# A helical minibinder against a Pseudomonas single-stranded DNA-binding protein

The starting design was a 94-residue minibinder, with four helices set against a surface made mostly of strands and loops. Its target was a single-stranded DNA-binding protein from an unclassified Pseudomonas, possibly just one domain of it.

Target sequence: MQTRPLKIVFEIHDTKIHERSGISAQQKPWKIREQDAWVTIGEAPYPQRTRVHLQEGQPAYAAGKYQLVEDSFFIGKFESFMVSPRLEPLAIGKPQAVAS

Starting binder: GGGSISEESRRAITEAFGNLEDIALDYIEAVVNNSPRRKSLSDALVRAFLEFVKAIERAVPVDAEALKERFKRTPYYDVLDFIQEIYDLAMRAQ

Predicted starting complex, target first:
């Protein structure tokens, strides 16, 4: 018996880190670090552009194909089931280092 | 200014916005860093948002349930832009 796995593949093509930043009303600077990614969901014919966020100190994801890890999922505001992509290399030969 | 929103109301809304923004930043950081504090910060974020809406309601008529529904659908990476939008609209209300 075989279960159907989630067919969600992320592709990183560019290691550039984009920063969104500003200064809060209470004069505290903030910064969010992200990379462009392209996600194919299920049998969709074209990948869609999205952003993945980097943890503090996390180096950029290297170019390649990735899958979600379970840590991607969390319960957010109003007890909603949410996703913040956490990526590991898609298993093709040797795995890439997991960002930390 | 006169007539529509008092300086007292503007100050109250601005103070509630500042508190909300600080909690939102903590929440976003917790989400990005996979912190176990994500649940408690999401609860604090919701409470701070409701206090922000209450401060606005004291000054101008708003559809609080509509704002709550929009906030509920706002992903964590857009929360700062969303609350800024609401703040800007409230401060321009006449």
């Amino acid at each position: 018996m075989q279960t159907r796995p989630l067919k969600i593949v992320f592709e990183i093509h560019d290691t550039k880190i984009h920063e969104r930043s500003g200064i809060s009303a209470q004069q505290k600077p903030w910064k969010i670090r992200e990379q462009d990614a392209w996600v194919t969901i299920g049998e969709a014919p074209y990948p869609q552009r999205t952003r993945v966020h980097l943890q503090e100190g996390q180096p950029a994801y290297a170019a390649g194909k990735y899958q979600l890890v379970e840590d991607s999922f969390f319960i957010g505001k109003f007890e909603s089931f949410m996703v913040s992509p956490r990526l590991e290399p898609l298993a093709i030969g040797k795995p890439q280092a997991v960002a930390s | 200014g006169g007539g529509s929103i008092s300086e007292e109301s503007r100050r109250a809304i601005t103070e509630a916005f500042g508190n909300l923004e600080d909690i939102a930043l903590d929440y976003i950081e917790a989400v990005v860093n996979n912190s176990p504090r994500r649940k408690s910060l999401s609860d604090a974020l919701v409470r701070a948002f409701l206090e922000f809406v209450k401060a606005i309601e004291r000054a101008v008529p708003v559809d609080a349930e509509a704002l709550k529904e929009r906030f509920k659908r706002t992903p964590y990476y857009d929360v700062l832009d969303f609350i800024q939008e609401i703040y800007d609209l409230a401060m321009r209300a006449q």

Helix 1 of the binder ran from the target's Ser24 past Trp30 to His53 and Glu56. Helices 2 and 3 met the target's stretch from Phe74 to Phe78, while helix 4 lay against its Trp30, His53 and Ser84.

All structures and binding outcomes here are computed predictions, untested by experiment. A script chose the substitutions, all in the binder, and each trial was compared with the parent sequence, the best design up to that point.

## Around the target's Phe74 to Phe78

Trial 1 made p.Val46Leu in helix 2, where the valine packed against the target's Lys77 and Phe78. The predicted effect on binding was unfavorable. The variant could not be placed reliably on the target, so its contacts are unknown, but leucine may reach too far for this space.

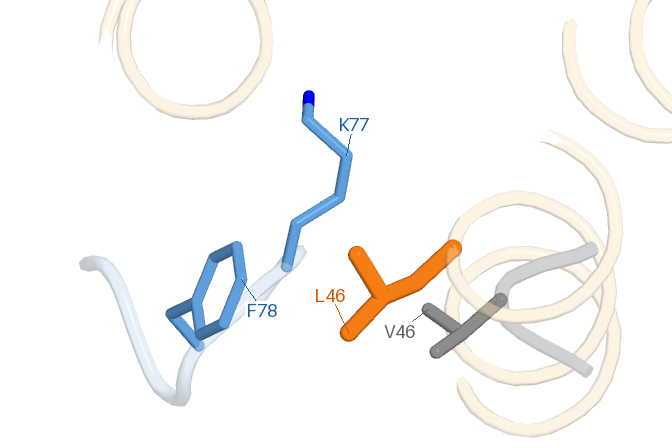
Close-up of p.Val46Leu with target Lys77 and Phe78, showing the old side chain in gray, the new one in orange and target residues in blue. In every panel, a dashed line is a polar contact in that particular model; the text counts only contacts that most of the models share.

Trial 2 combined p.Asp22Glu and p.Phe71Met. The aspartate rested on target Gln26; the phenylalanine lay against target Lys77 and Phe78, its backbone hydrogen-bonded to Lys77. The pair left predicted binding essentially unchanged. Glu22 kept its contact and added a hydrogen bond to target Ser24, while Met71 preserved the ring's contacts, suggesting that a flexible hydrophobic chain can serve there.

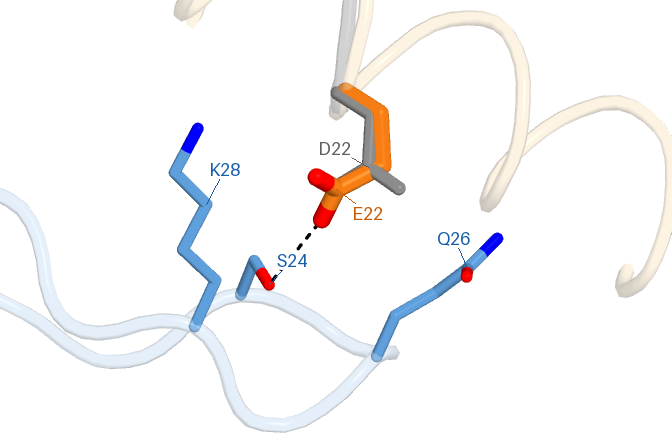
Close-up of p.Asp22Glu with target Ser24, Gln26 and Lys28.

Trial 3 introduced p.Arg38Tyr and p.Lys72Val, replacing side chains that leaned on target Phe74 and Phe78, respectively. The outcome was a decline in predicted binding. No dependable pose emerged. Both substitutions exchanged a long, positively charged chain for a stiffer, neutral one, and their effects cannot be separated.

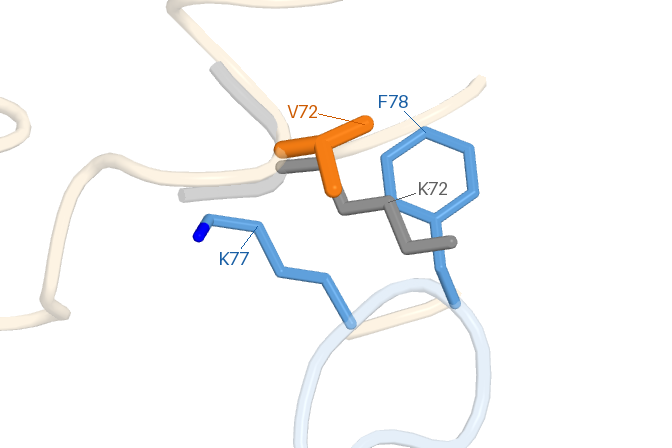
Close-up of p.Lys72Val with target Lys77 and Phe78.

Trial 4 paired p.Phe71Asn, at the contact with target Lys77 and Phe78, with p.Leu80Phe, where helix 4 touched target Trp30. The computed verdict was that binding worsened. The binder's placement became uncertain. Asparagine lacks the hydrophobic surface that phenylalanine and methionine share, but crowding by the new ring at 80 is also plausible.

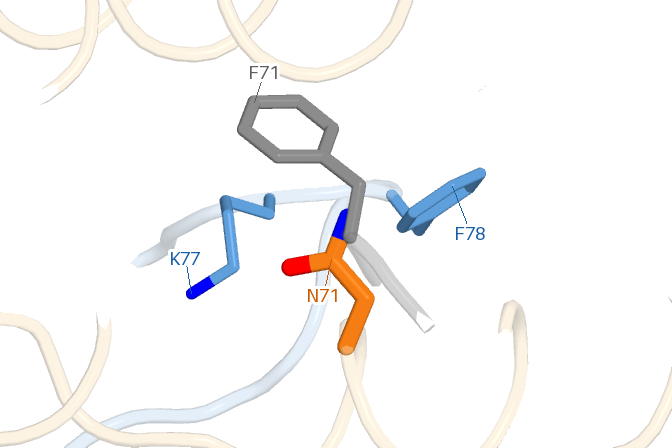
Close-up of p.Phe71Asn with target Lys77 and Phe78.

Trial 5 made p.Tyr27Pro in helix 1, where the tyrosine only grazed target Phe74, Gly76 and Lys77. The predicted effect was strongly unfavorable, and no trustworthy complex resulted. Proline cannot donate the backbone hydrogen bond a helix needs, so it probably distorted the helix that carried much of the interface.

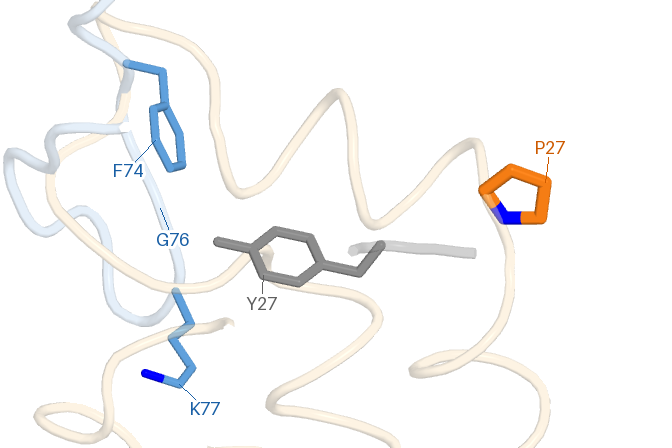
Close-up of p.Tyr27Pro, overlaid on the parent's pose, with target Phe74, Gly76 and Lys77.

Trial 6 made p.Lys68Tyr, replacing a helix 3 lysine that lay against target Phe78. This left modelled binding about where it was. The tyrosine also met Phe78, but binder Ser42 lost touch with target Gly76, and binder Val46 with target Lys77. Any benefit from pairing the rings may have been offset.

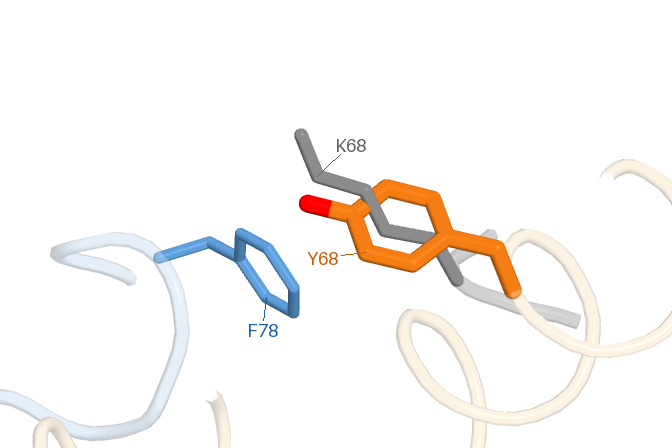
Close-up of p.Lys68Tyr with target Phe78.

Trial 7 brought together p.Arg38Gln and p.Leu80Phe, at the contacts with target Phe74 and Trp30, respectively. The result for predicted binding was a decline, with no well-defined pose. Its recurrence here made Phe80 a suspect, although that substitution was never tested alone.

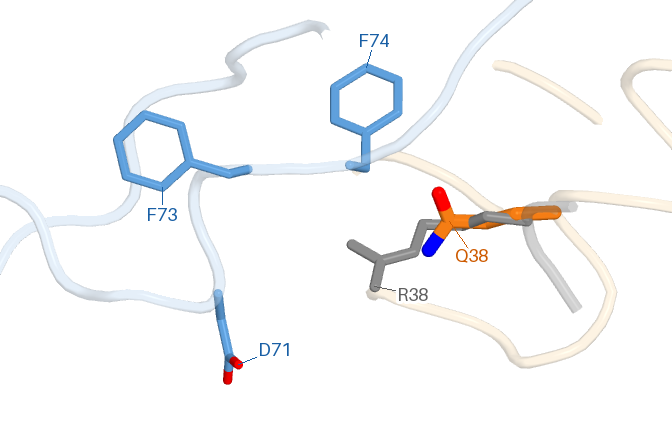
Close-up of p.Arg38Gln with target Asp71, Phe73 and Phe74.

## The target's Trp30 and His53 strands

Trial 8 combined p.Leu25Phe, where the leucine sat on target Trp30, with p.Pro75Asp, at a loop position without a stable target contact. By prediction, binding held steady. Phe25 stayed on Trp30 and Asp75 just brushed target Met82, while binder Val46 and Lys68 slipped off target Lys77 and Phe78, respectively. The larger ring found no new partner.

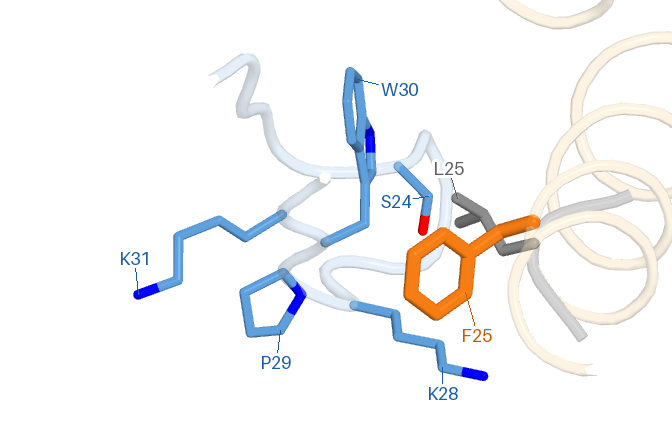
Close-up of p.Leu25Phe with the target's Ser24 and Lys28 through Lys31.

Trial 9 made p.Glu29Gln and p.Val32Ile in helix 1. The glutamate lay close to the like charge of target Glu56, and the valine packed against target His53. The predicted effect was strongly favorable, and this variant became the parent sequence.

Gln29 hydrogen-bonded to the backbone of target Lys31, and binder Ile32 stayed on His53, though binder Ser42 lost its contact with target Gly76. Glutamine has roughly glutamate's shape, but is neutral and can donate hydrogen bonds, so it plausibly turned a repulsion into an attraction. Isoleucine's extra carbon may have improved the fit too; neither substitution can be credited alone.

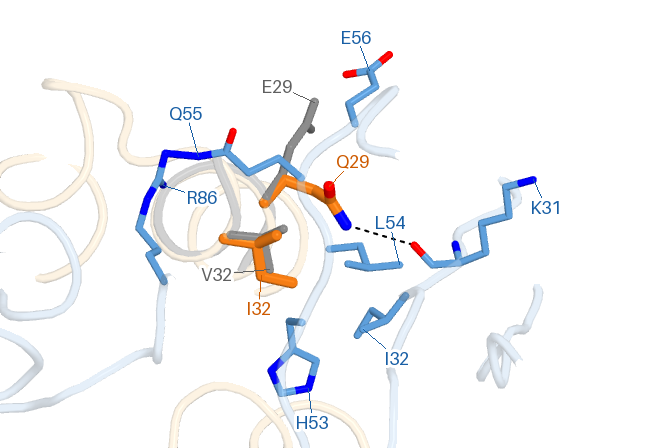
Close-up of p.Glu29Gln and p.Val32Ile with target Lys31, Ile32, His53 through Glu56, and Arg86.

Trial 10 made p.Tyr77Leu in helix 4. In the new parent, this tyrosine lay against target Arg51 and His53, with its backbone hydrogen-bonded to target Arg20. The substitution was predicted to weaken binding. Leucine retained only His53, and the neighboring binder Tyr76 lost both its packing and its hydrogen bond with that histidine. The ring at 77 seemed to support its neighbor as well as making contacts itself.

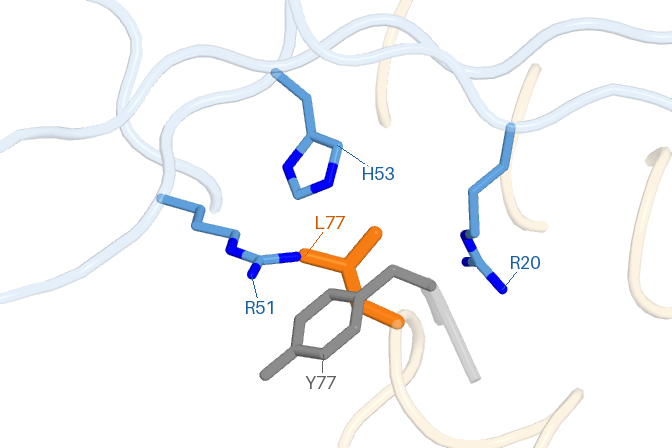
Close-up of p.Tyr77Leu with target Arg20, Arg51 and His53.

## Helix 2 and the patch around target Phe74 and His53

Trial 11 introduced p.Arg38Ile, where the arginine rested on target Phe74. The outcome was an improvement in predicted binding, and the substitution was carried forward. Ile38 kept the Phe74 contact. Binder Tyr27 gained a hydrogen bond to the backbone of target Lys77, and the backbone of binder Lys72 also bonded to Lys77, while binder Leu45 lost contact with it.

A compact hydrocarbon probably suited the phenyl ring better than a long, charged chain did. Removing the charge may not be sufficient, since the variants with tyrosine or glutamine here had fared worse, albeit each with a second substitution.

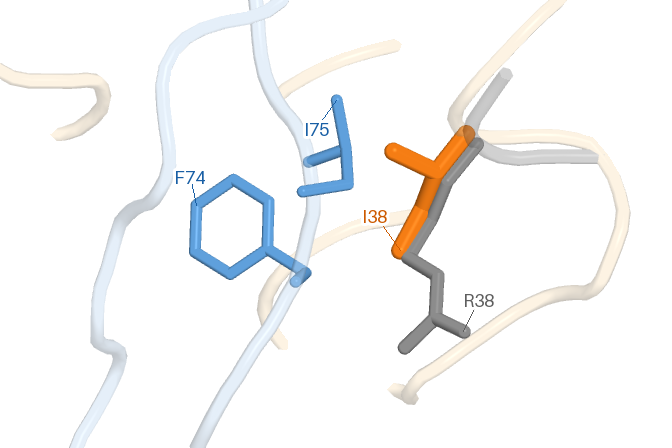
Close-up of p.Arg38Ile with target Phe74 and Ile75.

Trial 12 made p.Arg58Lys, at a helix 2 position with no persistent target contact. The modelled verdict was no real change in binding. Lysine also stayed clear of the target, as might be expected for a charge-preserving swap away from the interface.

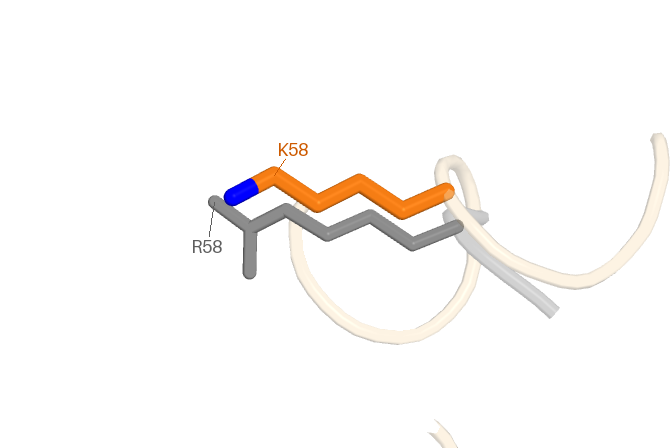
Close-up of p.Arg58Lys, with no target residue near enough to draw.

Trial 13 combined p.Asn33Lys and p.Tyr77Asp. The asparagine hydrogen-bonded to the backbone of target Glu56, and the tyrosine engaged target Arg20, Arg51 and His53. The computed effect on binding was unfavorable. Lys33 lost the hydrogen bond and only skimmed target Gln55 and Arg86. Asp77 kept Arg20 and His53 but lost Arg51, despite its opposite charge. Either loss could have outweighed a new contact between binder Ile32 and target Gln55.

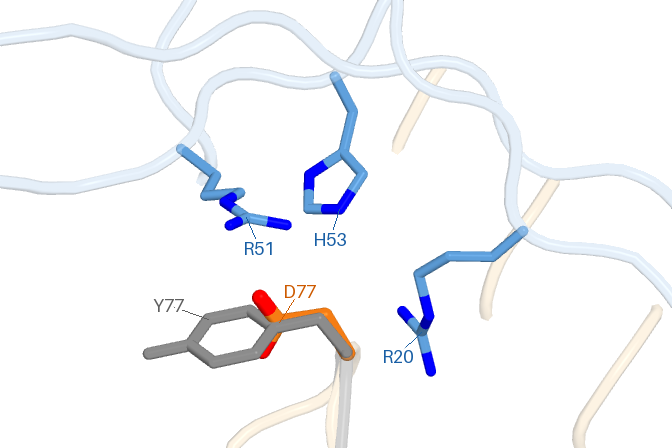
Close-up of p.Tyr77Asp with target Arg20, Arg51 and His53.

Trial 14 made p.Val31Leu, where the helix 1 valine packed against target Phe74. This weakened predicted binding severely. Leu31 still touched Phe74, its backbone bonded to target Arg86, and binder Ile32 reached target Gln55. However, the backbones of binder Gly18 and Lys72 lost their hydrogen bonds to target Gln26 and Lys77, respectively. The longer side chain may have shifted the whole binder, though the contacts hardly explain so large a drop.

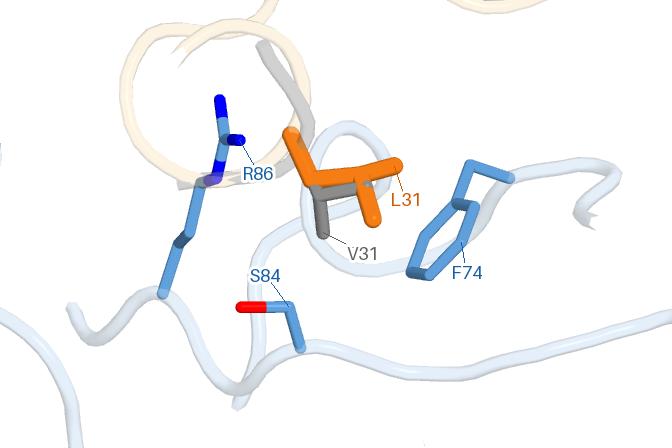
Close-up of p.Val31Leu with target Phe74, Ser84 and Arg86.

## The target's Ser24 to Trp30 segment and Lys77 edge

Trial 15 introduced p.Glu21Leu and p.Lys72Tyr. The glutamate touched target Ser24 and hydrogen-bonded to the backbone of target Ala25; the lysine lay on target Phe78, its backbone bonded to target Lys77. Predicted binding declined.

Tyr72 kept those contacts, but Leu21 made no lasting ones. Binder Asp22 gave up its salt bridge with target Lys28 and turned to target Ala25 and Gln26, which binder Phe17 and Gly18 no longer held. Either substitution could have been responsible.

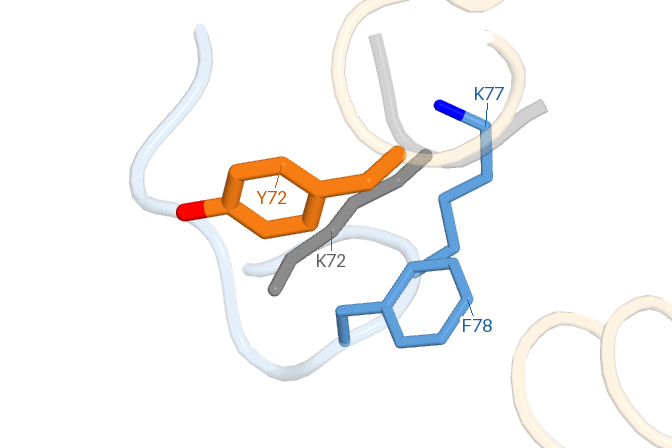
Close-up of p.Lys72Tyr with target Lys77 and Phe78.

Trial 16 paired p.Glu21Ala, again at the contact with target Ser24 and Ala25, with p.Ser42Pro, where the serine now touched target Lys77. The predicted verdict on binding was steady. Ala21 had no stable partner, and Pro42 met target Gly76 instead. Binder Phe17, Gly18 and Asp22 lost the same contacts as in trial 15, so those losses alone probably did not explain that decline. Proline may have been tolerated because it sat earlier in its helix than at position 27.

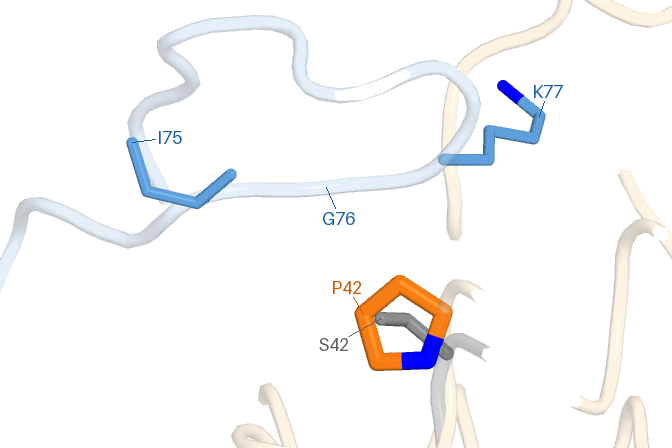
Close-up of p.Ser42Pro with target Ile75, Gly76 and Lys77.

Trial 17 made p.Asp22Glu alone, in a parent whose aspartate formed a salt bridge with target Lys28. The predicted effect on binding was essentially null. Glutamate exchanged the bridge for a hydrogen bond to target Ser24 and contact with target Gln26, apparently an even trade.

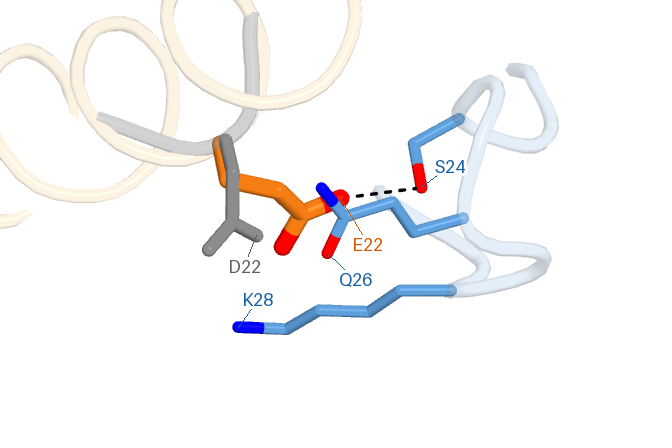
Close-up of p.Asp22Glu with target Ser24, Gln26 and Lys28.

Trial 18 made p.Leu25Ile, where the leucine rested on target Trp30. This was predicted to strengthen binding, and the substitution was kept. Ile25 packed against both Trp30 and target Lys28. Binder Asp22 traded its Lys28 salt bridge for a hydrogen bond to target Ser24, while binder Phe17 and Gly18 let go of target Ala25 and Gln26. Since phenylalanine had brought no evident gain here, isoleucine's branching near the backbone probably mattered more than bulk.

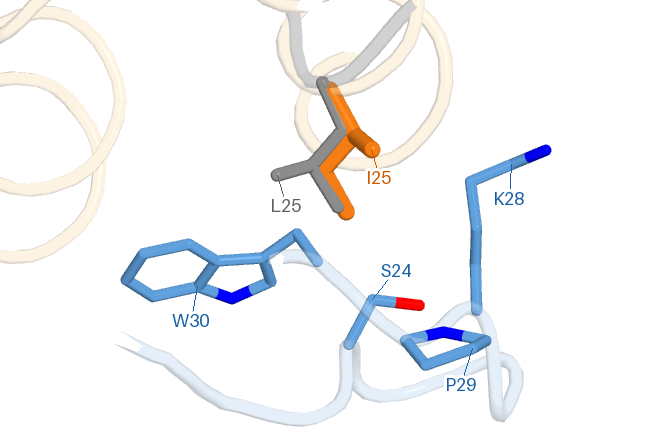
Close-up of p.Leu25Ile with target Ser24, Lys28, Pro29 and Trp30.

## The whole interface

The best design overall carried p.Leu25Ile, p.Glu29Gln, p.Val32Ile and p.Arg38Ile. Its interface was modelled with confidence, and its predicted binding was far better than the starting design's.

Final binder: GGGSISEESRRAITEAFGNLEDIAIDYIQAVINNSPRIKSLSDALVRAFLEFVKAIERAVPVDAEALKERFKRTPYYDVLDFIQEIYDLAMRAQ

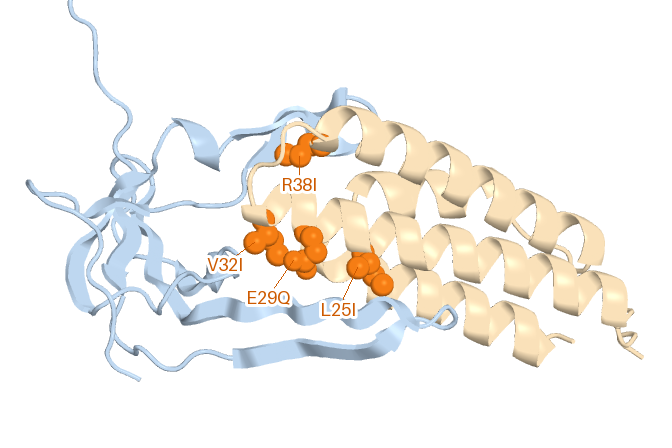
The final complex, with the target in pale blue, the binder in pale orange and side chains that differ from the start as orange spheres.

The predictions favored compact, branched hydrophobic side chains against the target's rings: binder Ile25 on Trp30, Val31 and Ile38 on Phe74, and Val46 on Phe78. Shape mattered, as leucine fared worse at all four positions where it was tried alone against the retained residue: 25, 31, 46 and 77. Near target His53 and Glu56, the predictions favored binder Ile32 together with neutral Gln29.

Binder Tyr76 and Tyr77 held the target's His53, Asn33 bonded to the backbone of target Glu56, and Tyr27 and the backbone at 71, 72 and 74 bonded to target Lys77. A hydrophobic residue at binder position 71 and leucine at 80 looked worth keeping, though the evidence came from paired substitutions. Binder positions 21, 22, 58 and 68 appeared more forgiving. The predictions argued against a proline in the middle of helix 1, longer side chains at 31 and 46, losing the ring at 77 and, less certainly, an acidic side chain facing the target's Glu56.